A binder for this site on a Pseudomonas DUF2218 domain-containing protein has to handle two kinds of chemistry at once. A target helix presents leucine, methionine and tryptophan side chains, which favor being covered, close to glutamates and a glutamine, which need water or a polar partner. The problem is to bury the first group without stranding the second.

The target sequence is: MQPSRYDAARSRIQAALAPLECHFTNRDSRGTFAFKAIDPQGVIHFESGRIRTAIYCNPTSLHHLLVAARKKLLAQNIELESWDERLTLEMIGQWEKAAKRTRR

The starting design is a 67-residue minibinder: SLSPEMREFVRKWQRRLNESPEAFNSGDLRYFYRMLAEAAGIPARDENMSRAEAVREARRLFAALLA

This is the structural model for those sequences.
């Protein structure tokens, strides 16, 4: 069984903003959610607005959101781990192909 | 046992993790670990794993899946 798109989106968001801790809302009736990125002292450094399913279910749209979030944080001199979303997307794509074959 | 496609996936990513562990950040490793646990048919562990914990667990699952 494949992870839900919401679960996958949360994992990708956490990866892009490491080492900050991301806190996520539950999804509302429209499937939207929001998140905050917090340092170890509990200070909030980034807040998303509500993120629609059309955004977080689309790998490219979510990528652009995360690039923008990282740019804001880096402009504030917040240290972030290196991030190569291409590696993550390659891994996800290859996993999905292999998993589809096992389902048949 | 693993399909040929899944076996190739596991072998490829085992090699990449072993050769260049620094290319993976902690979030990538945790996500990769979750995919491996699903392939092995076991429950995923704590999502708050450190980078070192994620590397160790991924390597353990690689060995189990390819045995």
């Amino acid at each position: 069984m494949q992870p839900s798109r919401y679960d996958a989106a949360r994992s990708r968001i956490q990866a892009a903003l490491a080492p900050l801790e991301c806190h996520f809302t539950n999804r509302d009736s429209r499937g939207t959610f929001a998140f905050k990125a917090i340092d170890p002292q509990g200070v909030i450094h980034f807040e998303s607005g509500r993120i629609r399913t059309a955004i977080y279910c689309n790998p490219t749209s979510l990528h652009h959101l995360l690039v923008a979030a990282r740019k804001k944080l880096l402009a504030q001199n917040i240290e972030l781990e290196s991030w190569d979303e291409r590696l993550t997307l390659e891994m996800i794509g290859q996993w999905e192909k292999a998993a589809k074959r096992t389902r048949r | 046992s693993l399909s040929p496609e899944m076996r190739e996936f596991v072998r490829k990513w085992q090699r990449r993790l072993n050769e260049s562990p620094e290319a993976f950040n902690s979030g990538d490793l945790r996500y990769f670990y979750r995919m491996l646990a699903e392939a092995a048919g076991i429950p995923a562990r704590d999502e708050n794993m450190s980078r070192a914990e994620a590397v160790r667990e991924a390597r353990r699952l690689f060995a189990a899946l390819l045995a």

All structures and outcomes here come from computational prediction, with nothing measured in the lab. The binder meets the target through its first two helices and the loop between them. Each design is made from the best one so far, the incumbent, and is judged against it.

The first design makes the change A23->G in the binder's loop, which is predicted to be tolerated. Alanine only grazes target L87, and glycine does the same, so the methyl group seems to contribute little. Elsewhere, binder Y31 trades its contact with target I92 for a hydrogen bond to the backbone of target D7, and binder E38 loses touch with target W95. The starting design remains the incumbent.

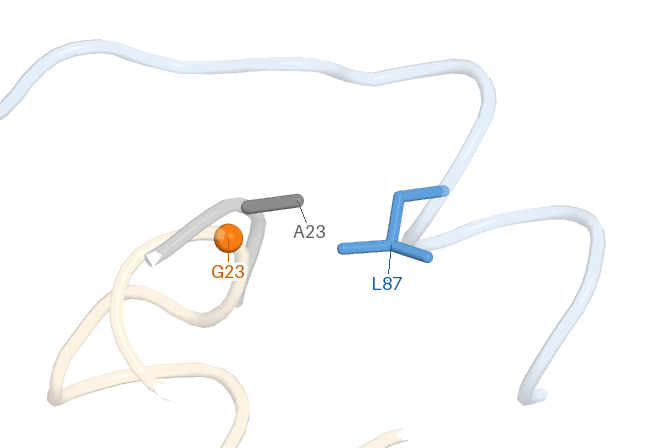
A23->G beside target L87, with the old side chain in gray, the new residue in orange and the target in blue. Dashes in these pictures mark polar contacts in a single prediction; the text counts only contacts that most of the models share.

Pairing F24->D in the loop with F32->M in helix 2 is predicted to diminish binding. In the incumbent, these phenylalanines rest against target L87 and M91, respectively. The variant cannot be placed on the target with confidence, so its contacts are unknown. A charged aspartate is plausibly a poor partner for leucine, but its effect cannot be separated from the methionine's.

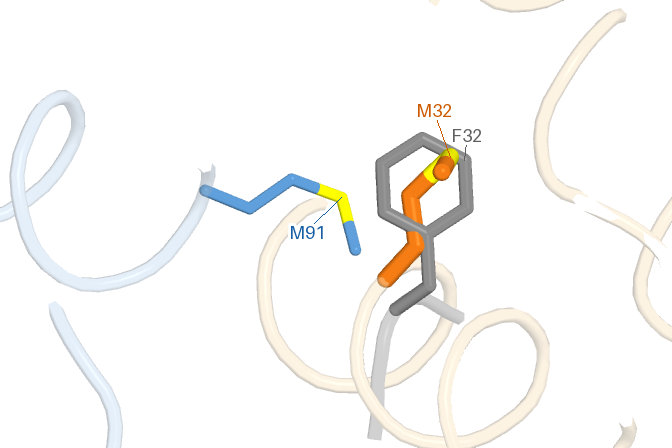
The F32->M change, shown with target M91.

R16->Y, in helix 1, is predicted to be damaging. The arginine forms a salt bridge with target E90, a charge pairing that neutral tyrosine cannot reproduce. Losing it is the likely cost, although the modelled complex is too uncertain to show where the ring goes.

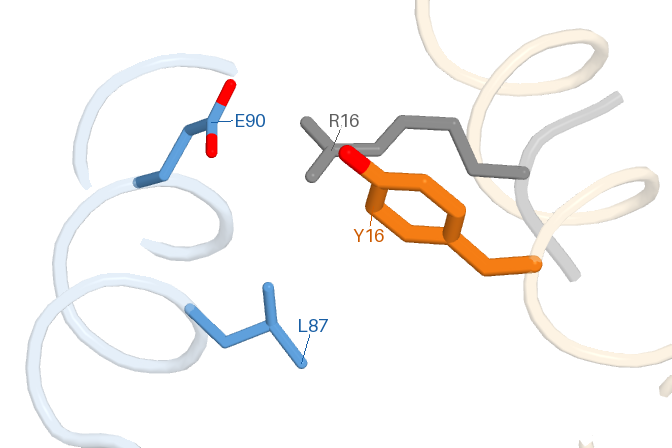
R16->Y, with target L87 and E90.

The next design combines R16->P with S26->E and is predicted to diminish binding. Proline gives up the salt bridge to target E90 and tends to disrupt helices. Binder S26, at the start of helix 2, hydrogen bonds to target E81 through both backbone and side chain, so a glutamate there could set two negative charges against each other. With no reliable structure, either explanation remains possible.

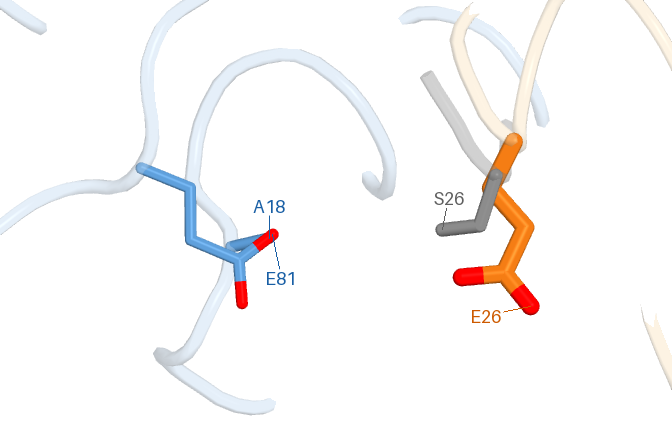
S26->E, with target A18 and E81.

For Q14->R, in the binder's first helix, the predicted effect is neutral. Neither glutamine nor arginine keeps a steady contact with the target, which probably explains why the added charge matters so little. The change is not carried forward.

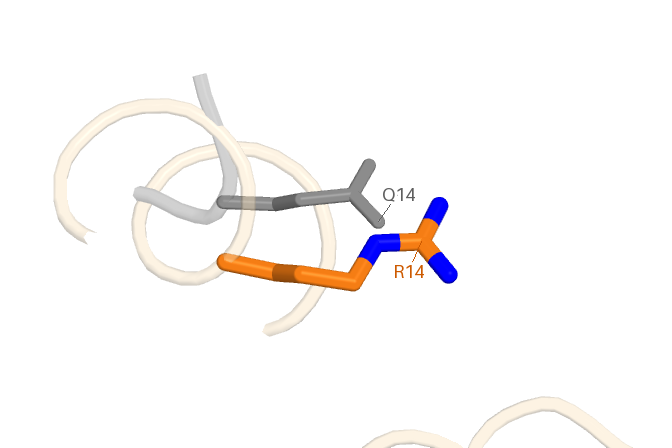
Q14->R on the binder, with no target residue near enough to draw.

Together, F9->Y and N25->F are predicted to be severely damaging. Binder F9, in helix 1, lies against target Q94 and W95. In the loop, N25 hydrogen bonds to the backbone of target A15 and S82 while touching E81. A phenylalanine side chain cannot make those bonds, and tyrosine brings a hydroxyl that may be awkward to bury. No dependable pose emerges, and the blame cannot be divided.

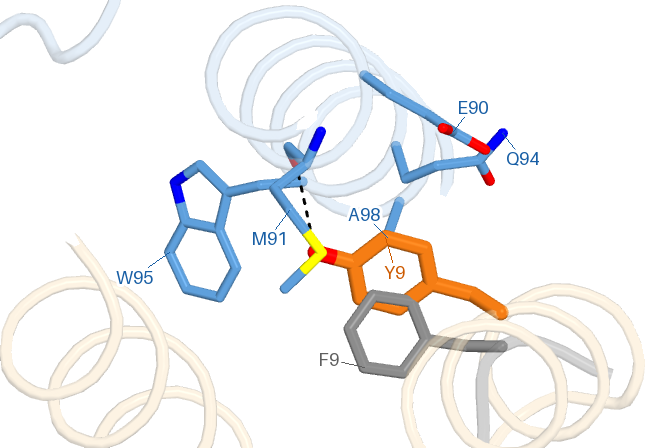
F9->Y, with target E90, M91, Q94, W95 and A98.

Changing two helix 1 aromatics, F9->W and W13->M, is predicted to diminish binding. Binder W13 spans target L87, E90, M91 and Q94, and also hydrogen bonds to Q94. Methionine has neither its broad face nor its ring NH, and a larger ring at position 9 may fit poorly against target Q94 and W95. These are inferences from the incumbent, since the new arrangement is uncertain.

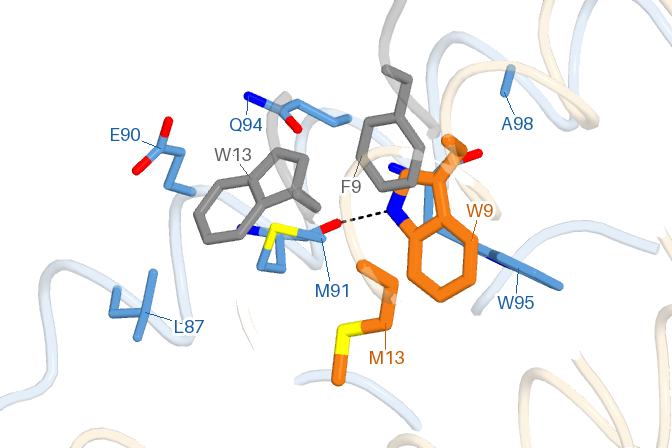
W13->M and F9->W, with target L87, E90, M91, Q94, W95 and A98.

A design carrying E5->D and R16->L, both in helix 1, is predicted to be damaging. Binder E5 leans on target A98 and R101, which the shorter aspartate may struggle to reach. Leucine cannot pair with the charge of target E90. The new contacts are unresolved, but the outcome fits the earlier replacements of R16, which also remove the positive charge.

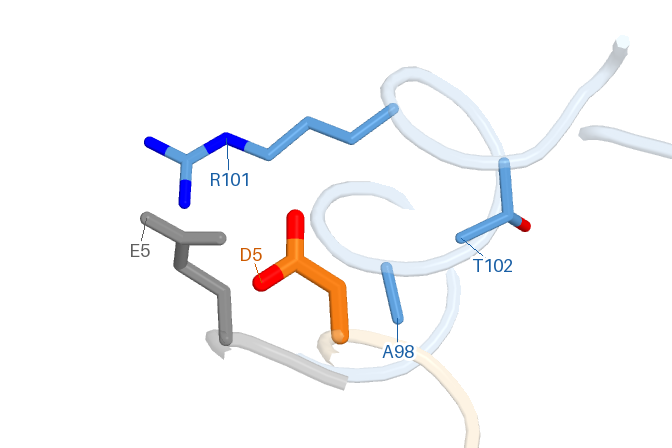
E5->D, with target A98, R101 and T102.

W13->H in helix 1 and E38->W in helix 2 are jointly predicted to diminish binding. Histidine offers a smaller ring to the target patch around L87 and M91. Binder E38 touches target M1 and W95, where tryptophan might seem a reasonable partner, but any benefit fails to carry the pair. There is no trustworthy placement for either new ring.

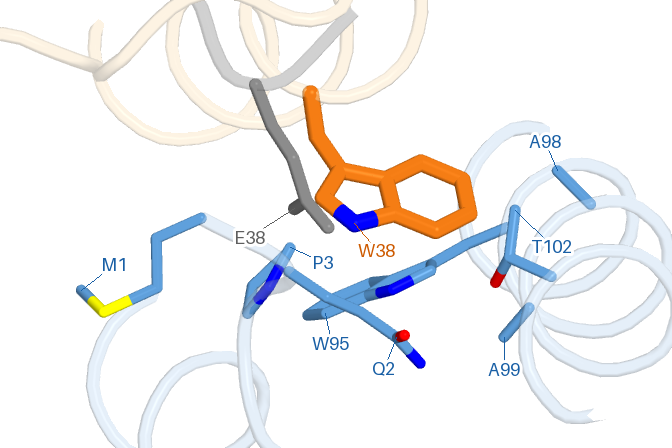
E38->W, with nearby target residues including M1, P3 and W95.

Combining N25->F with M35->E is predicted to be damaging. The loop again gives up its asparagine, while helix 2 loses a methionine that nestles against target M91 and W95. Burying a carboxylate between those side chains would probably be costly, though no confident structure confirms it. The starting design is still the incumbent.

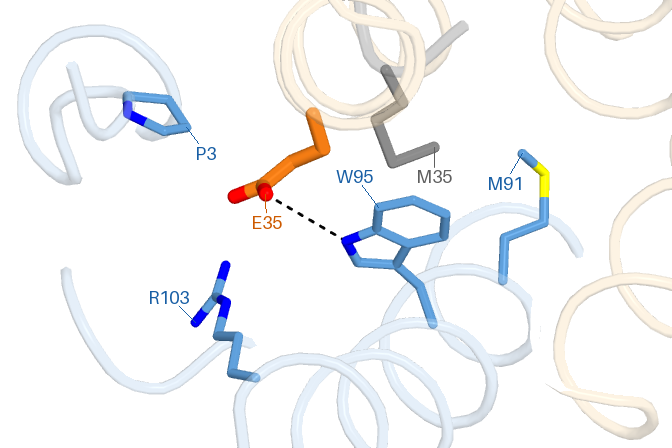
M35->E, with target P3, M91, W95 and R103.

On its own, F32->L is predicted to boost binding greatly. Leucine sits against target M91 just as phenylalanine does, and new contacts appear elsewhere: binder D28 meets target L87, and binder N48 meets target E21. The compact, branched side chain may let helix 2 settle more comfortably. Methionine, also slimmer than phenylalanine, appears only alongside F24->D, so it offers no clean comparison. This design becomes the incumbent.

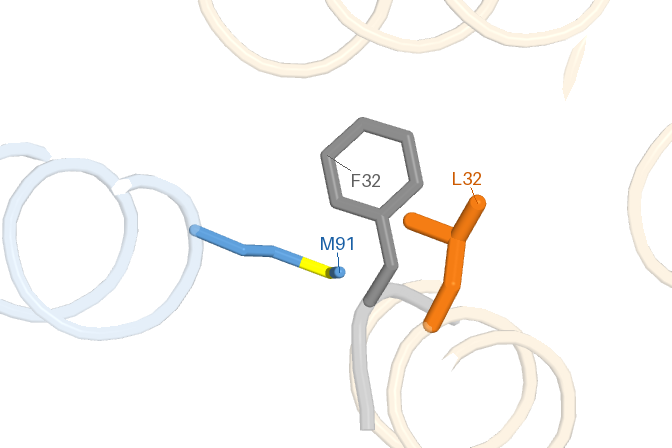
F32->L, with target M91.

Adding two loop changes, F24->R and D46->T, is predicted to diminish binding sharply. Arginine loses the phenylalanine's contact with target L87, while position 46 has no stable contact before or after. The binder shifts, and its N25 lets go of target A15, E81 and S82. New contacts from binder Y31 to target R12 and T88, and from binder R34 to target A8, do not compensate. Losing F24 is the likelier cause, though it is not isolated.

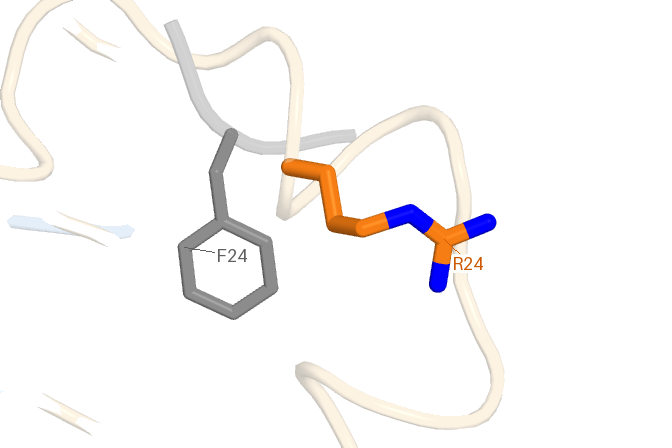
F24->R, with the old binder laid onto the new pose and no target residue close enough to draw.

In helix 2, the pair L29->A and Y31->S is predicted to be highly advantageous. Position 29 makes no lasting target contact in either form. The incumbent's Y31 presses against target S11, M91 and I92, whereas serine only brushes target S11, Q14 and M91. Binder E38 also picks up a contact with target M1. These contacts do not readily explain so large a gain, although less bulk may ease the helix's approach. Both changes pass into the new incumbent.

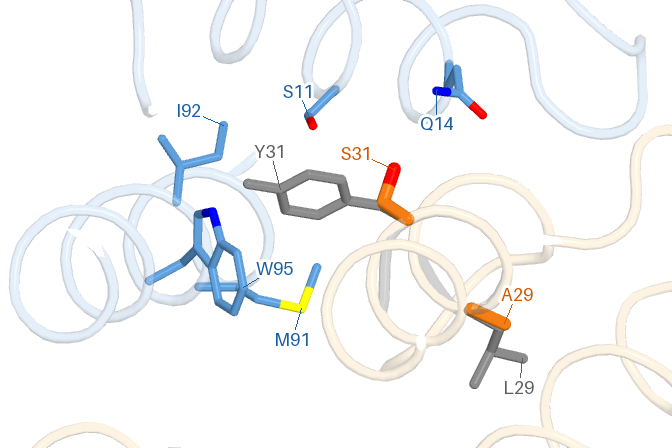
Y31->S and L29->A, with target S11, Q14, M91, I92 and W95.

A23->K in the loop, together with D28->Q in helix 2, is predicted to be damaging. Lysine, like alanine, hardly reaches target L87. Glutamine keeps the aspartate's hydrogen bond to target T88, adds one to the backbone of target D84, and rests on target A15 instead of L87. An extra hydrogen bond is thus no guarantee of improvement, and the shorter, charged aspartate may simply fit better.

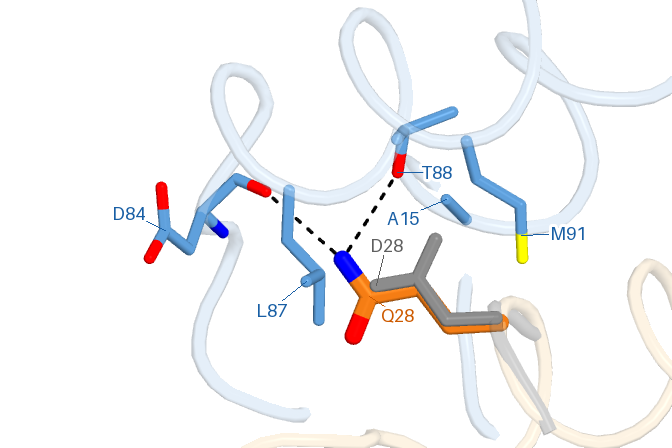
D28->Q, with target A15, D84, L87, T88 and M91.

The loop changes N25->M and N48->K are predicted to diminish binding greatly. Methionine loses the asparagine's hydrogen bonds to the backbone of target A15 and S82, along with its contacts to A18 and E81. The binder moves, breaking the links from its K12 to target E90 and from its S26 to target E81. Salt bridges form from binder K48 to target E21, which N48 merely touches, and from binder R51 to target E81, but they apparently cannot replace the lost network.

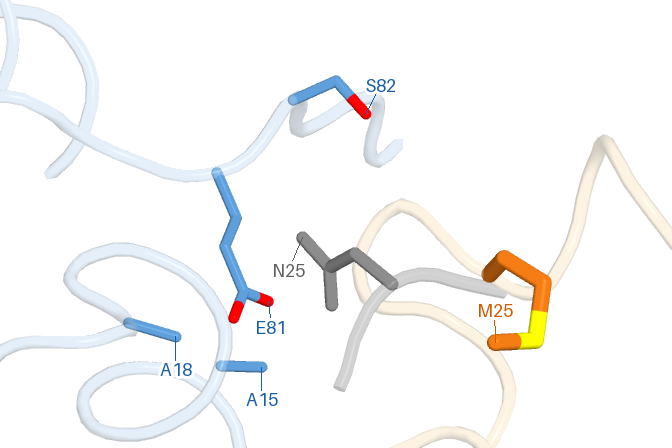
N25->M, with target A15, A18, E81 and S82.

Pairing A23->K with N48->G, also both in loops, is predicted to boost binding. Lysine again only skims target L87. Glycine replaces the asparagine's packing against target E21 with a hydrogen bond from its own backbone, perhaps helped by its flexibility, while binder R30 loses a hydrogen bond to the backbone of target L20. The contacts point toward position 48, but neither change is tested alone. Both are kept.

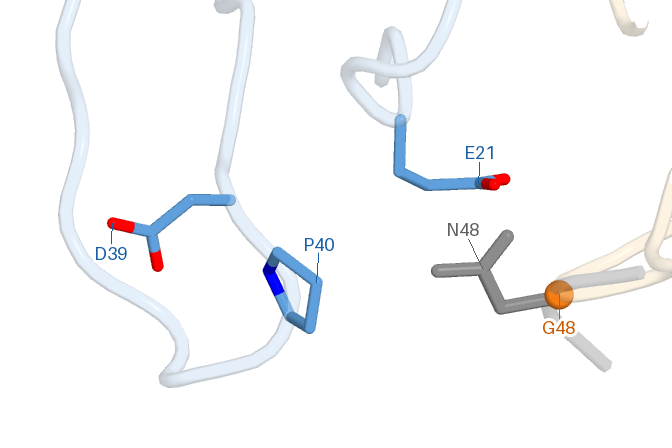
N48->G, with target E21, D39 and P40.

That design is the best overall, and it is predicted to bind far better than the start. It carries A23->K, L29->A, Y31->S, F32->L and N48->G: SLSPEMREFVRKWQRRLNESPEKFNSGDARSLYRMLAEAAGIPARDEGMSRAEAVREARRLFAALLA

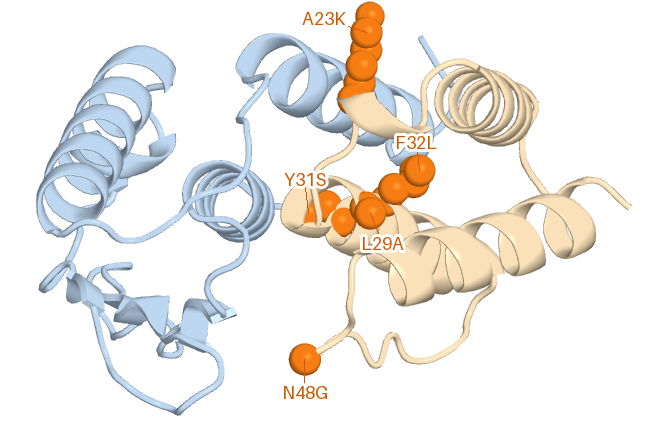
The final complex, with the target in pale blue, the binder in pale orange and the side chains that differ from the start as orange spheres.

The predictions favor a binder that covers target L87, M91 and W95 with well-fitted nonpolar side chains. On the binder, that means aromatics at F9, W13 and F24, methionine at 35, and leucine in preference to phenylalanine at 32, the one gain traced to a single change. More bulk is not always better: small residues at binder positions 29 and 31 are strongly favored as a pair.

Around that core, the predictions favor specific polar partners. Binder K12 and R16 supply positive charge for target E90. Binder N25 offers an amide to the target backbone, S26 a hydroxyl to target E81, and D28 a short carboxylate to target T88. In the best design, target E21 is met by binder R30 and the backbone of G48. Binder positions 14 and 23 appear more forgiving.

The things to avoid, with the caution that most are seen only in paired changes, are removing the positive charge at binder position 16, making 25 hydrophobic, shrinking W13, and putting charge at 24, 26 or 35.